# Swaps in a minibinder against Tmel_0542

The target was the nucleoid-associated protein Tmel_0542 from Thermosipho melanesiensis.

Target sequence: MKKLKSFGGKNLGGKSMNQLQKLQEEMQKKLQEVEEGFSNVEVDVSVGGGAIKIFATADRKVKDIEIDEDLLEDTETLNDLLIAGINELMEKIEKIREEEMAKITQNFLPF

Starting binder: NNNGPPSRAEAAFTRALAAEFARIAREELEENGAEGSEEEARRYLRRVAAEARRVHRSLVAMFRRIE

The two are predicted to dock like this:
Amino acid sequence: MKKLKSFGGKNLGGKSMNQLQKLQEEMQKKLQEVEEGFSNVEVDVSVGGGAIKIFATADRKVKDIEIDEDLLEDTETLNDLLIAGINELMEKIEKIREEEMAKITQNFLPF
Amino acid sequence: NNNGPPSRAEAAFTRALAAEFARIAREELEENGAEGSEEEARRYLRRVAAEARRVHRSLVAMFRRIE
Repeated sequence: MKKLKSFGGKNLGGKSMNQLQKLQEEMQKKLQEVEEGFSNVEVDVSVGGGAIKIFATADRKVKDIEIDEDLLEDTETLNDLLIAGINELMEKIEKIREEEMAKITQNFLPF
Repeated sequence: NNNGPPSRAEAAFTRALAAEFARIAREELEENGAEGSEEEARRYLRRVAAEARRVHRSLVAMFRRIE
């Protein structure tokens, strides 16, 4: 009985192990490609009727902030709008990232 | 999302990956199982399951980290 296990042991299960390793390697590559692509996806938000605009990329890097000069003397409103804008940006980025990650399952796995 | 329960995307990925592992194991067992003993099939399934769990954990962790 145990001899049958070592008889052809690397052949029995060897194909499955190779397929598992290949699937791991291919999926890691695809996941990395998606991660690297986030820096090319532009995301922006506008709050306060355009008084503050924040420009970023989906890799979570803020690139620019535009602030209406009128807000510079109203620090309470400035702070409130910055908080609102940053929170909106983070939610928007997370939605975009989840949508891109969902495509991995749809495009690269049998289901 | 990343620190809480899995997102819908992660949950779908996790299920699809587990199904693919099961398919891989079934195919090899069907190709070789007609000549194997029941004990041999159980040892094979345990070995493949252990490796599949290891690969599954690694890929899901990577998916969650990136998302």

Binding was never measured, so every structure and outcome here is a computed prediction.

## Design 1: A to H at position 9, E to M at 20, R to M at 23, I to E at 66

Binder A9 sat against target E98 and A102, E20 and R23 near the target's tail, and I66 against target L31, E35 and M101. The design ranked far worse than the parent sequence, with no reliable pose. A carboxylate at 66, beside an acid and two hydrophobic residues, was one plausible cause.

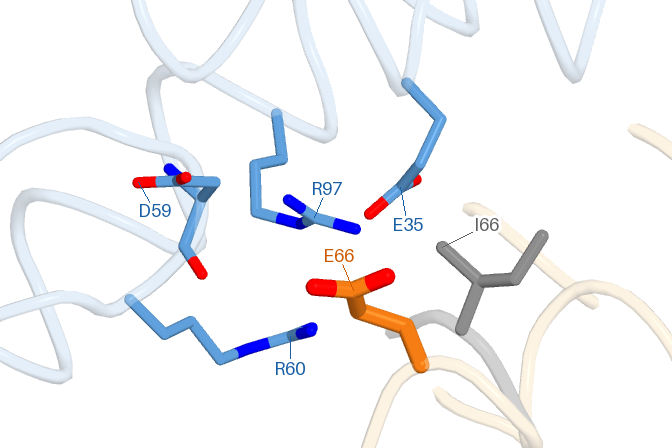
I to E at position 66 near target E35 and R97 (blue), with the old binder overlaid on the new pose, old side chain gray and new orange. Only one of the repeated predictions is pictured each time, with dashes for its possible hydrogen bonds; the discussion ignores those that don't recur across predictions.

## Design 2: N to W at position 2, R to F at 47, E to I at 51, A to D at 52

Binder N2 was free and R47 peripheral, while E51 and A52 met target L20. This scored far below the parent sequence and could not be placed confidently. Aspartate may have been a poor neighbor for that leucine.

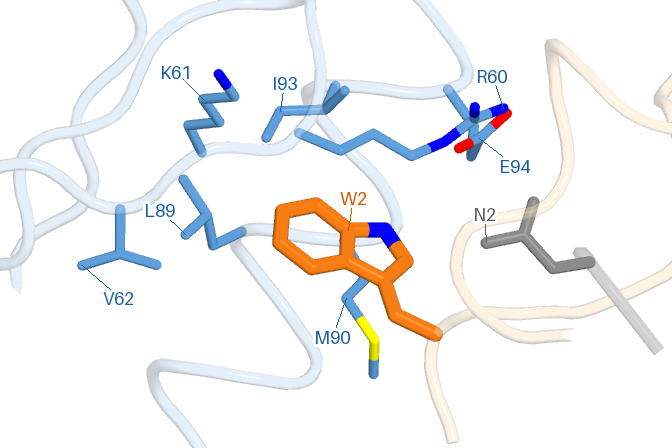
N to W at position 2, overlaid, near target R60 and M90.

## Design 3: E to D at position 40, R to E at 47, M to Q at 62

Of these, only M62 made substantial contact, with target Q28 and L31. The ranking hardly moved. Binder Q62 kept both partners and hydrogen-bonded to the target Q28 backbone, and D40 reached target G8. Bonds lost at target E98 may have offset these gains.

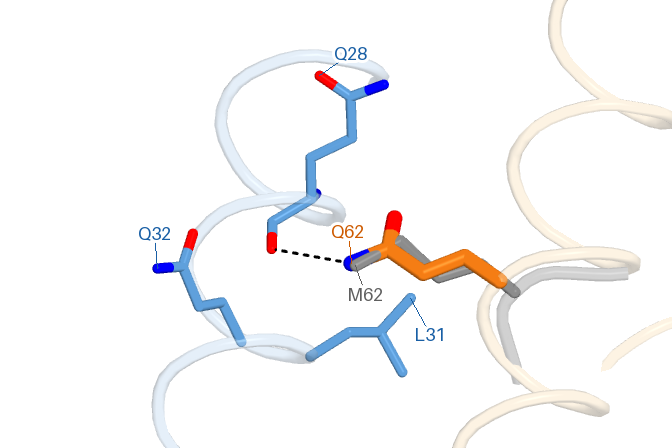
M to Q at position 62 beside target Q28 and L31.

## Design 4: E to W at position 31, E to Q at 40, R to D at 43

Binder E31 formed a salt bridge with target K15; the other two lacked steady partners. The design scored about level with the parent sequence. Tryptophan lay against target K3, F7, N11 and L12, perhaps compensating for the bridge.

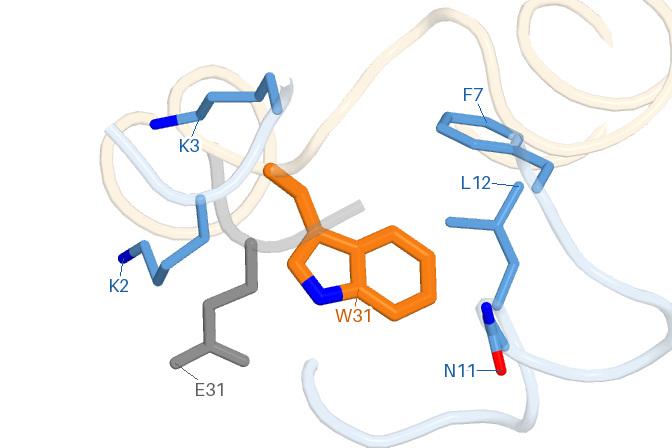
E to W at position 31, overlaid, near target F7 and L12.

## Design 5: A to T at position 16

Binder A16 rested on target L109. The swap made little difference. Threonine also reached target F108, but contacts with target E98 disappeared, suggesting an even trade.

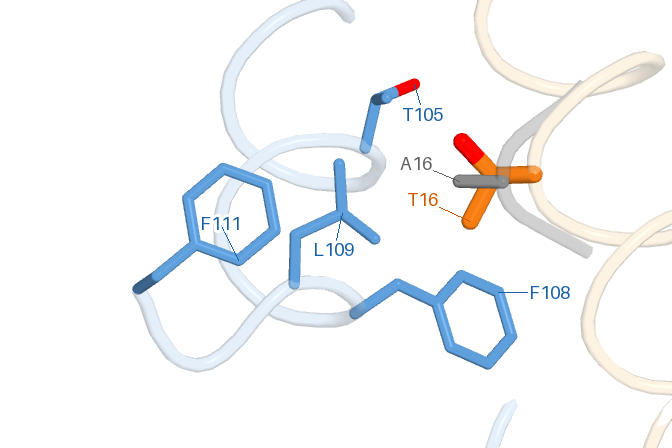
A to T at position 16 beside target F108 and L109.

## Design 6: V to N at position 48, E to I at 51, M to L at 62

Binder V48 touched target S16, E51 target M17 and L20, and M62 target Q28 and L31. This combination ranked worse. The pose shifted: N48 moved to target N11 and M17, and I51 lost target L20, while L62 kept its partners. A polar residue at 48 may have unsettled the packing.

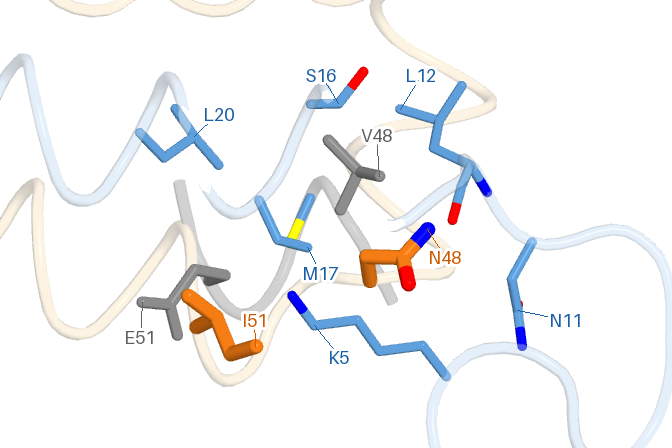
V to N at position 48 and E to I at 51 near target N11 and M17.

## Design 7: Y to V at position 44, V to Y at 55, I to Y at 66, E to K at 67

Binder Y44 contacted target L12, G13 and S16, V55 met target Q24, and I66 and E67 shared target R97 and M101. The result fell far below the parent sequence, without a dependable pose. Removing one ring and crowding in two others could each have hurt.

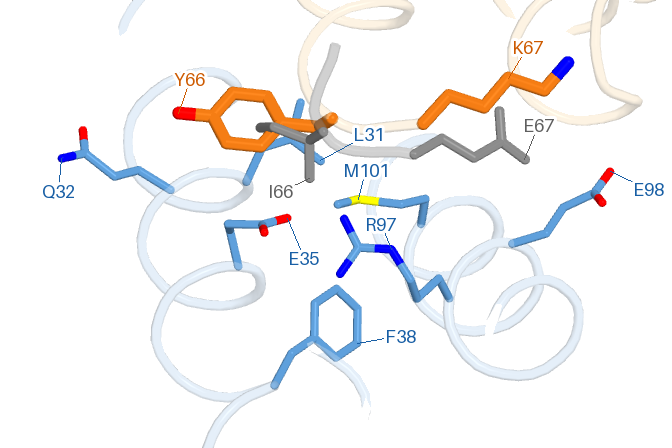
I to Y at position 66 and E to K at 67 near target R97 and M101.

## Design 8: Y to L at position 44, E to F at 51, F to I at 63, E to K at 67

Binder Y44 and E51 lay along the target's L12 to L20 stretch, F63 covered target L31 and M101, and E67 neighbored target E98. The design ranked far worse, and its pose was uncertain. Like design 7, it lost the ring at 44 and gained K67, making both suspects.

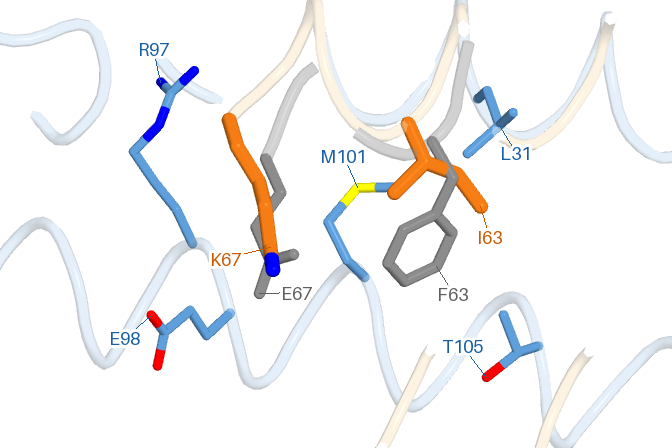
F to I at position 63 and E to K at 67 near target L31 and M101.

## Design 9: A to S at position 16, A to G at 25, M to Q at 62

Binder A16 met target L109, A25 grazed target S16, and M62 lay on target Q28 and L31. The ranking was essentially unchanged. Binder S16 and Q62 preserved their packing, which probably explained the tolerance.

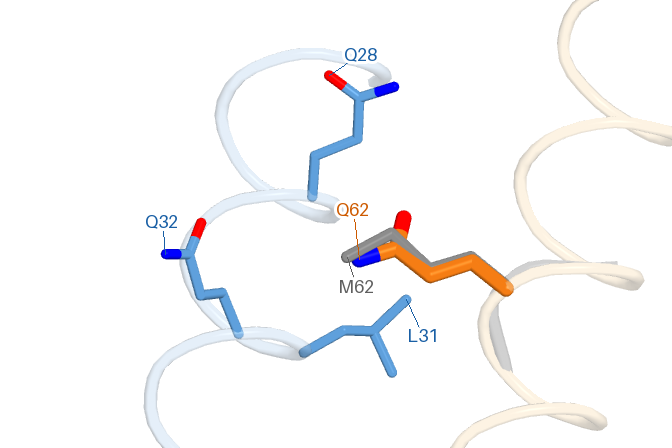
M to Q at position 62 with target Q28, L31 and Q32.

## Design 10: F to I at position 21, E to D at 40, M to Q at 62

Binder F21 pressed against target L20 and L23, M62 against target Q28 and L31, and E40 was unengaged. This scored above the parent sequence and replaced it. Binder I21 retained only target L20, which binder I24 now also reached, and Q62 bonded to the target Q28 backbone. The other two swaps had appeared in neutral design 3, hinting that the smaller isoleucine seated the helix better.

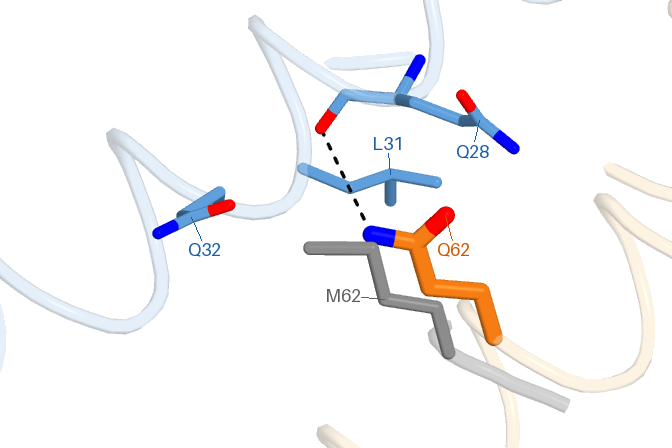
M to Q at position 62 against target Q28 and L31.

## Design 11: N to V at position 32, Y to F at 44, R to E at 47, A to G at 49

Binder Y44 now only skimmed target G14 and S16, and R47 target M17; N32 and A49 had no stable partners. The design ranked slightly better, and all four swaps were carried forward. Binder V32 met target L12 and F44 lay on target G13, so nonpolar packing on this loop may have helped.

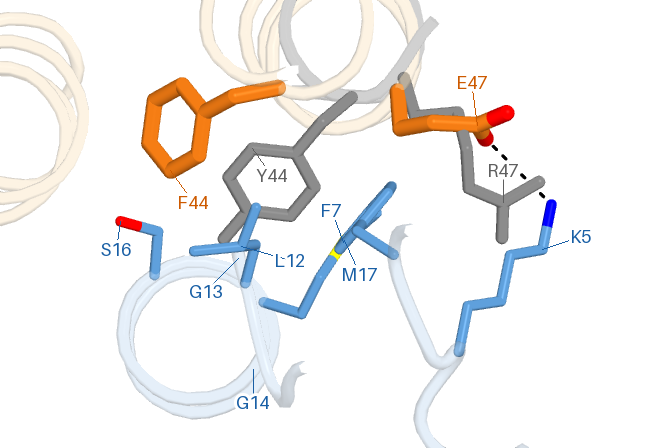
Y to F at position 44 and R to E at 47 near target G13 and M17.

## Design 12: G to R at position 4, A to R at 12, D to E at 40, Q to A at 62

Binder G4 was free, A12 brushed target T105, D40 touched target L12, and Q62 held target Q28 and L31. The outcome was roughly a tie. Binder E40 added target F7, the arginines added nothing, and A62 gave up most contact, suggesting that the bond at 62 was dispensable.

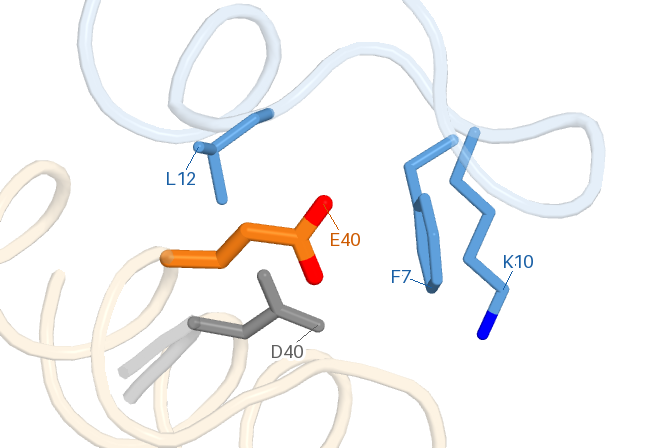
D to E at position 40 beside target F7 and L12.

## Design 13: E to Q at position 27, E to S at 28, R to N at 54, F to M at 63

Binder E27 paired with target K15, E28 hydrogen-bonded to target G13 and S16, R54 bonded to target Q24, and F63 covered target L31 and M101. This scored below the parent sequence. Binder M63 kept its partners, but S28 held only target S16, and the salt bridge and the bond from 54 vanished. The thinner polar network was a likely cost.

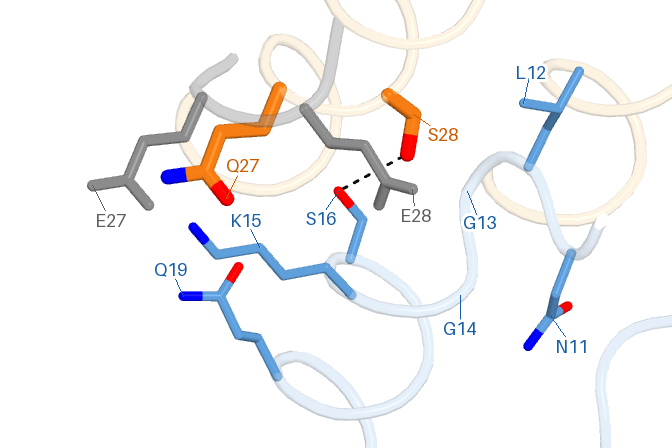
E to Q at position 27 and E to S at 28 near target K15 and S16.

## Design 14: N to H at position 1, F to Y at 44, L to N at 59

Binder N1 was free, F44 rested on target G13, and L59 nestled among target Q24, M27 and Q28. The design ranked far worse, with no trustworthy pose. Since earlier parents tolerated Y44, suspicion fell on replacing a central hydrophobic leucine with an amide.

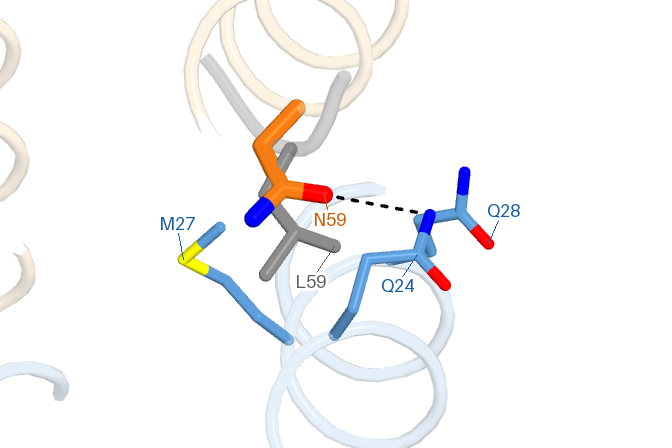
L to N at position 59, overlaid, near target Q24, M27 and Q28.

## Design 15: E to Q at position 67

Binder E67 contacted target R60 and M101, close to the negatively charged target E98. The swap scored slightly above the parent sequence and was kept. Glutamine only brushed target R60, R97 and M101, so the gain probably came from relieving charge repulsion.

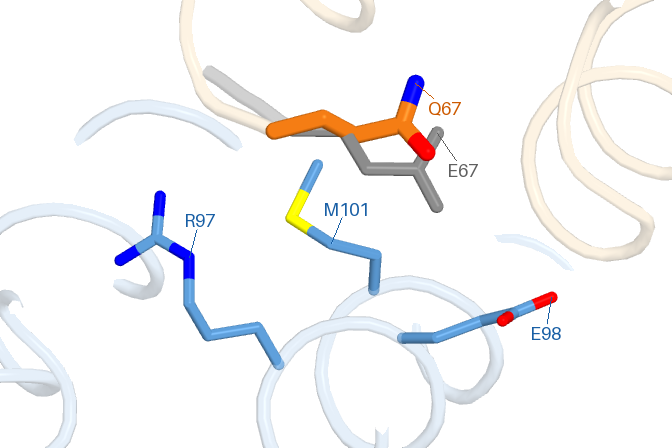
E to Q at position 67 beside target R97, E98 and M101.

## Design 16: L to Y at position 17, I to T at 24, G to W at 36, Q to N at 62

Binder L17 met target L23, I24 spanned target S16, Q19 and L20, G36 grazed target F7, and Q62 held target Q28 and L31. This ranked far worse and gave no convincing pose. Polar groups at 17 and 24 may have spoiled the hydrophobic face, though tryptophan could also have strained the binder's loop.

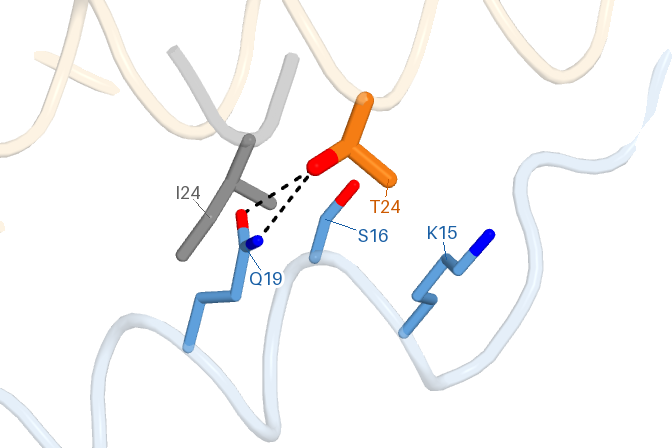
I to T at position 24, overlaid, near target S16 and Q19.

## Design 17: Q to M at position 62

Binder Q62 bonded to the target Q28 backbone and touched target L31. Methionine scored about the same. It packed against target Q28, L31 and Q32, again suggesting that the hydrogen bond mattered little.

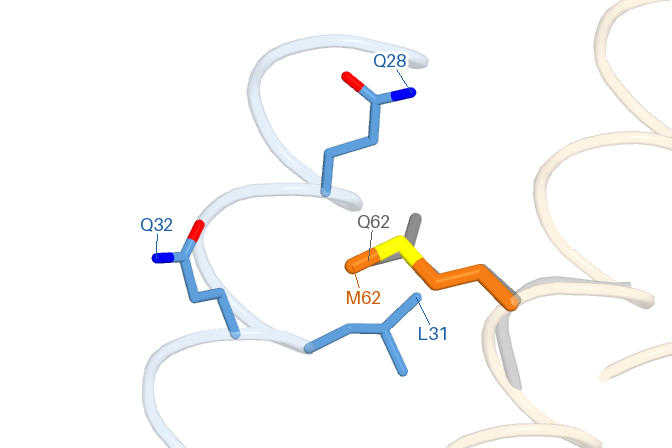
Q to M at position 62 among target Q28, L31 and Q32.

## Design 18: E to R at position 30, G to E at 33, A to G at 52, S to N at 58

Binder E30 and G33 lacked steady contacts, A52 skimmed target L20, and S58 bonded to target Q24. The ranking stayed about level. Binder N58 preserved that bond and the others remained peripheral, which likely explained the tie.

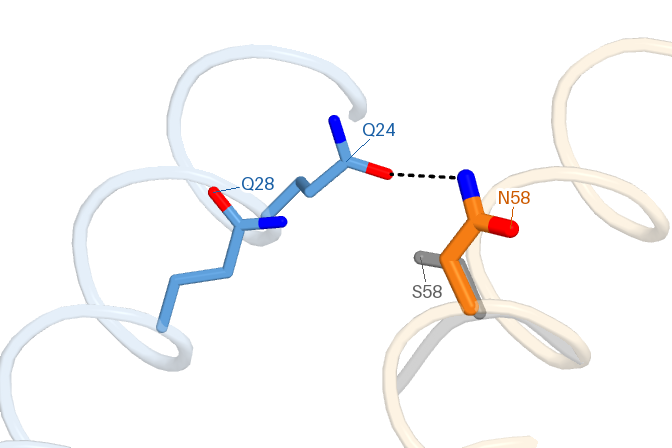
S to N at position 58 near target Q24 and Q28.

## Design 19: D to V at position 40, V to Q at 48, E to Y at 51, R to E at 54

Binder D40 touched target F7 and L12, V48 target G13 and S16, E51 target M17 and L20, and R54 target Q24. The design ranked worse. Binder Y51 kept its partners, V40 lost target F7, and Q48 exchanged packing for a bond to target S16. That exchange may have hurt, as may losing two bonds to target Q24.

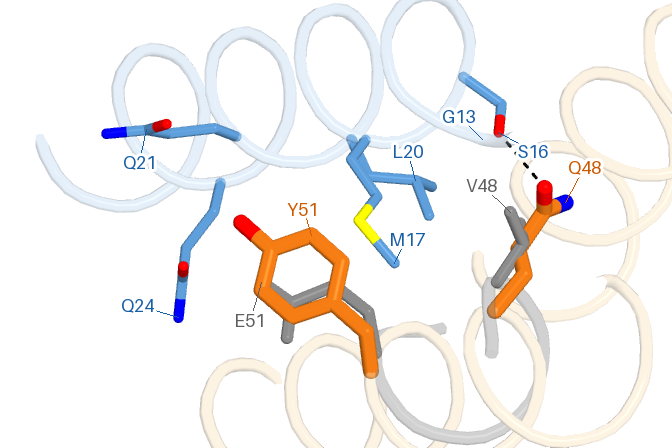
V to Q at position 48 and E to Y at 51 near target S16, M17 and L20.

## The final sequence and what the predictions favored

Design 15 was best overall and ranked far better than the start. It carried I21, V32, D40, F44, E47, G49, Q62 and Q67.

Final binder: NNNGPPSRAEAAFTRALAAEIARIAREELEEVGAEGSEEDARRFLREVGAEARRVHRSLVAQFRRIQ

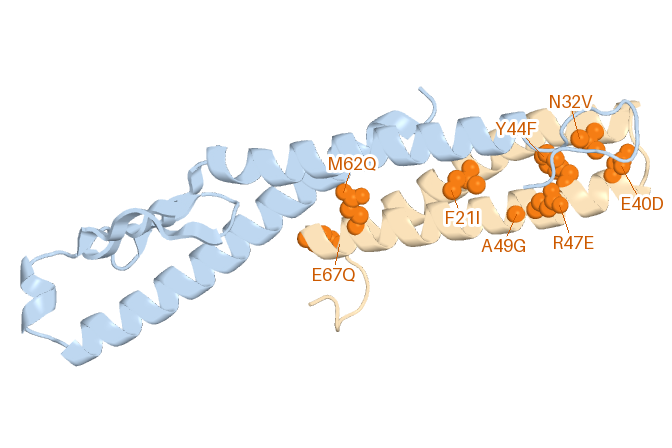
The final complex, with the target pale blue, the binder pale orange and changed side chains as orange spheres.

The predictions favored a hydrophobic face across both binder helices. Binder F13, L17, I21 and I24 covered target L20, L23, M27 and I104, while binder L59, F63 and I66 covered target M27, L31 and M101. At the target's L12 and G13 loop, the favored binder offered valines at 32 and 48 and an aromatic ring at 44.

Around that face, they favored a long hydrogen-bond acceptor at binder position 28 for target G13 and S16, polar partners at 54 and 58 for target Q24, and neutral glutamine at 67 near target E98. Binder position 62 accepted methionine, glutamine or alanine.

The changes to avoid were less certain, because they came in groups. Poorer predictions accompanied polar residues at binder positions 24, 48 and 59, acids at 52 and 66, lysine at 67, and loss of the ring at 44.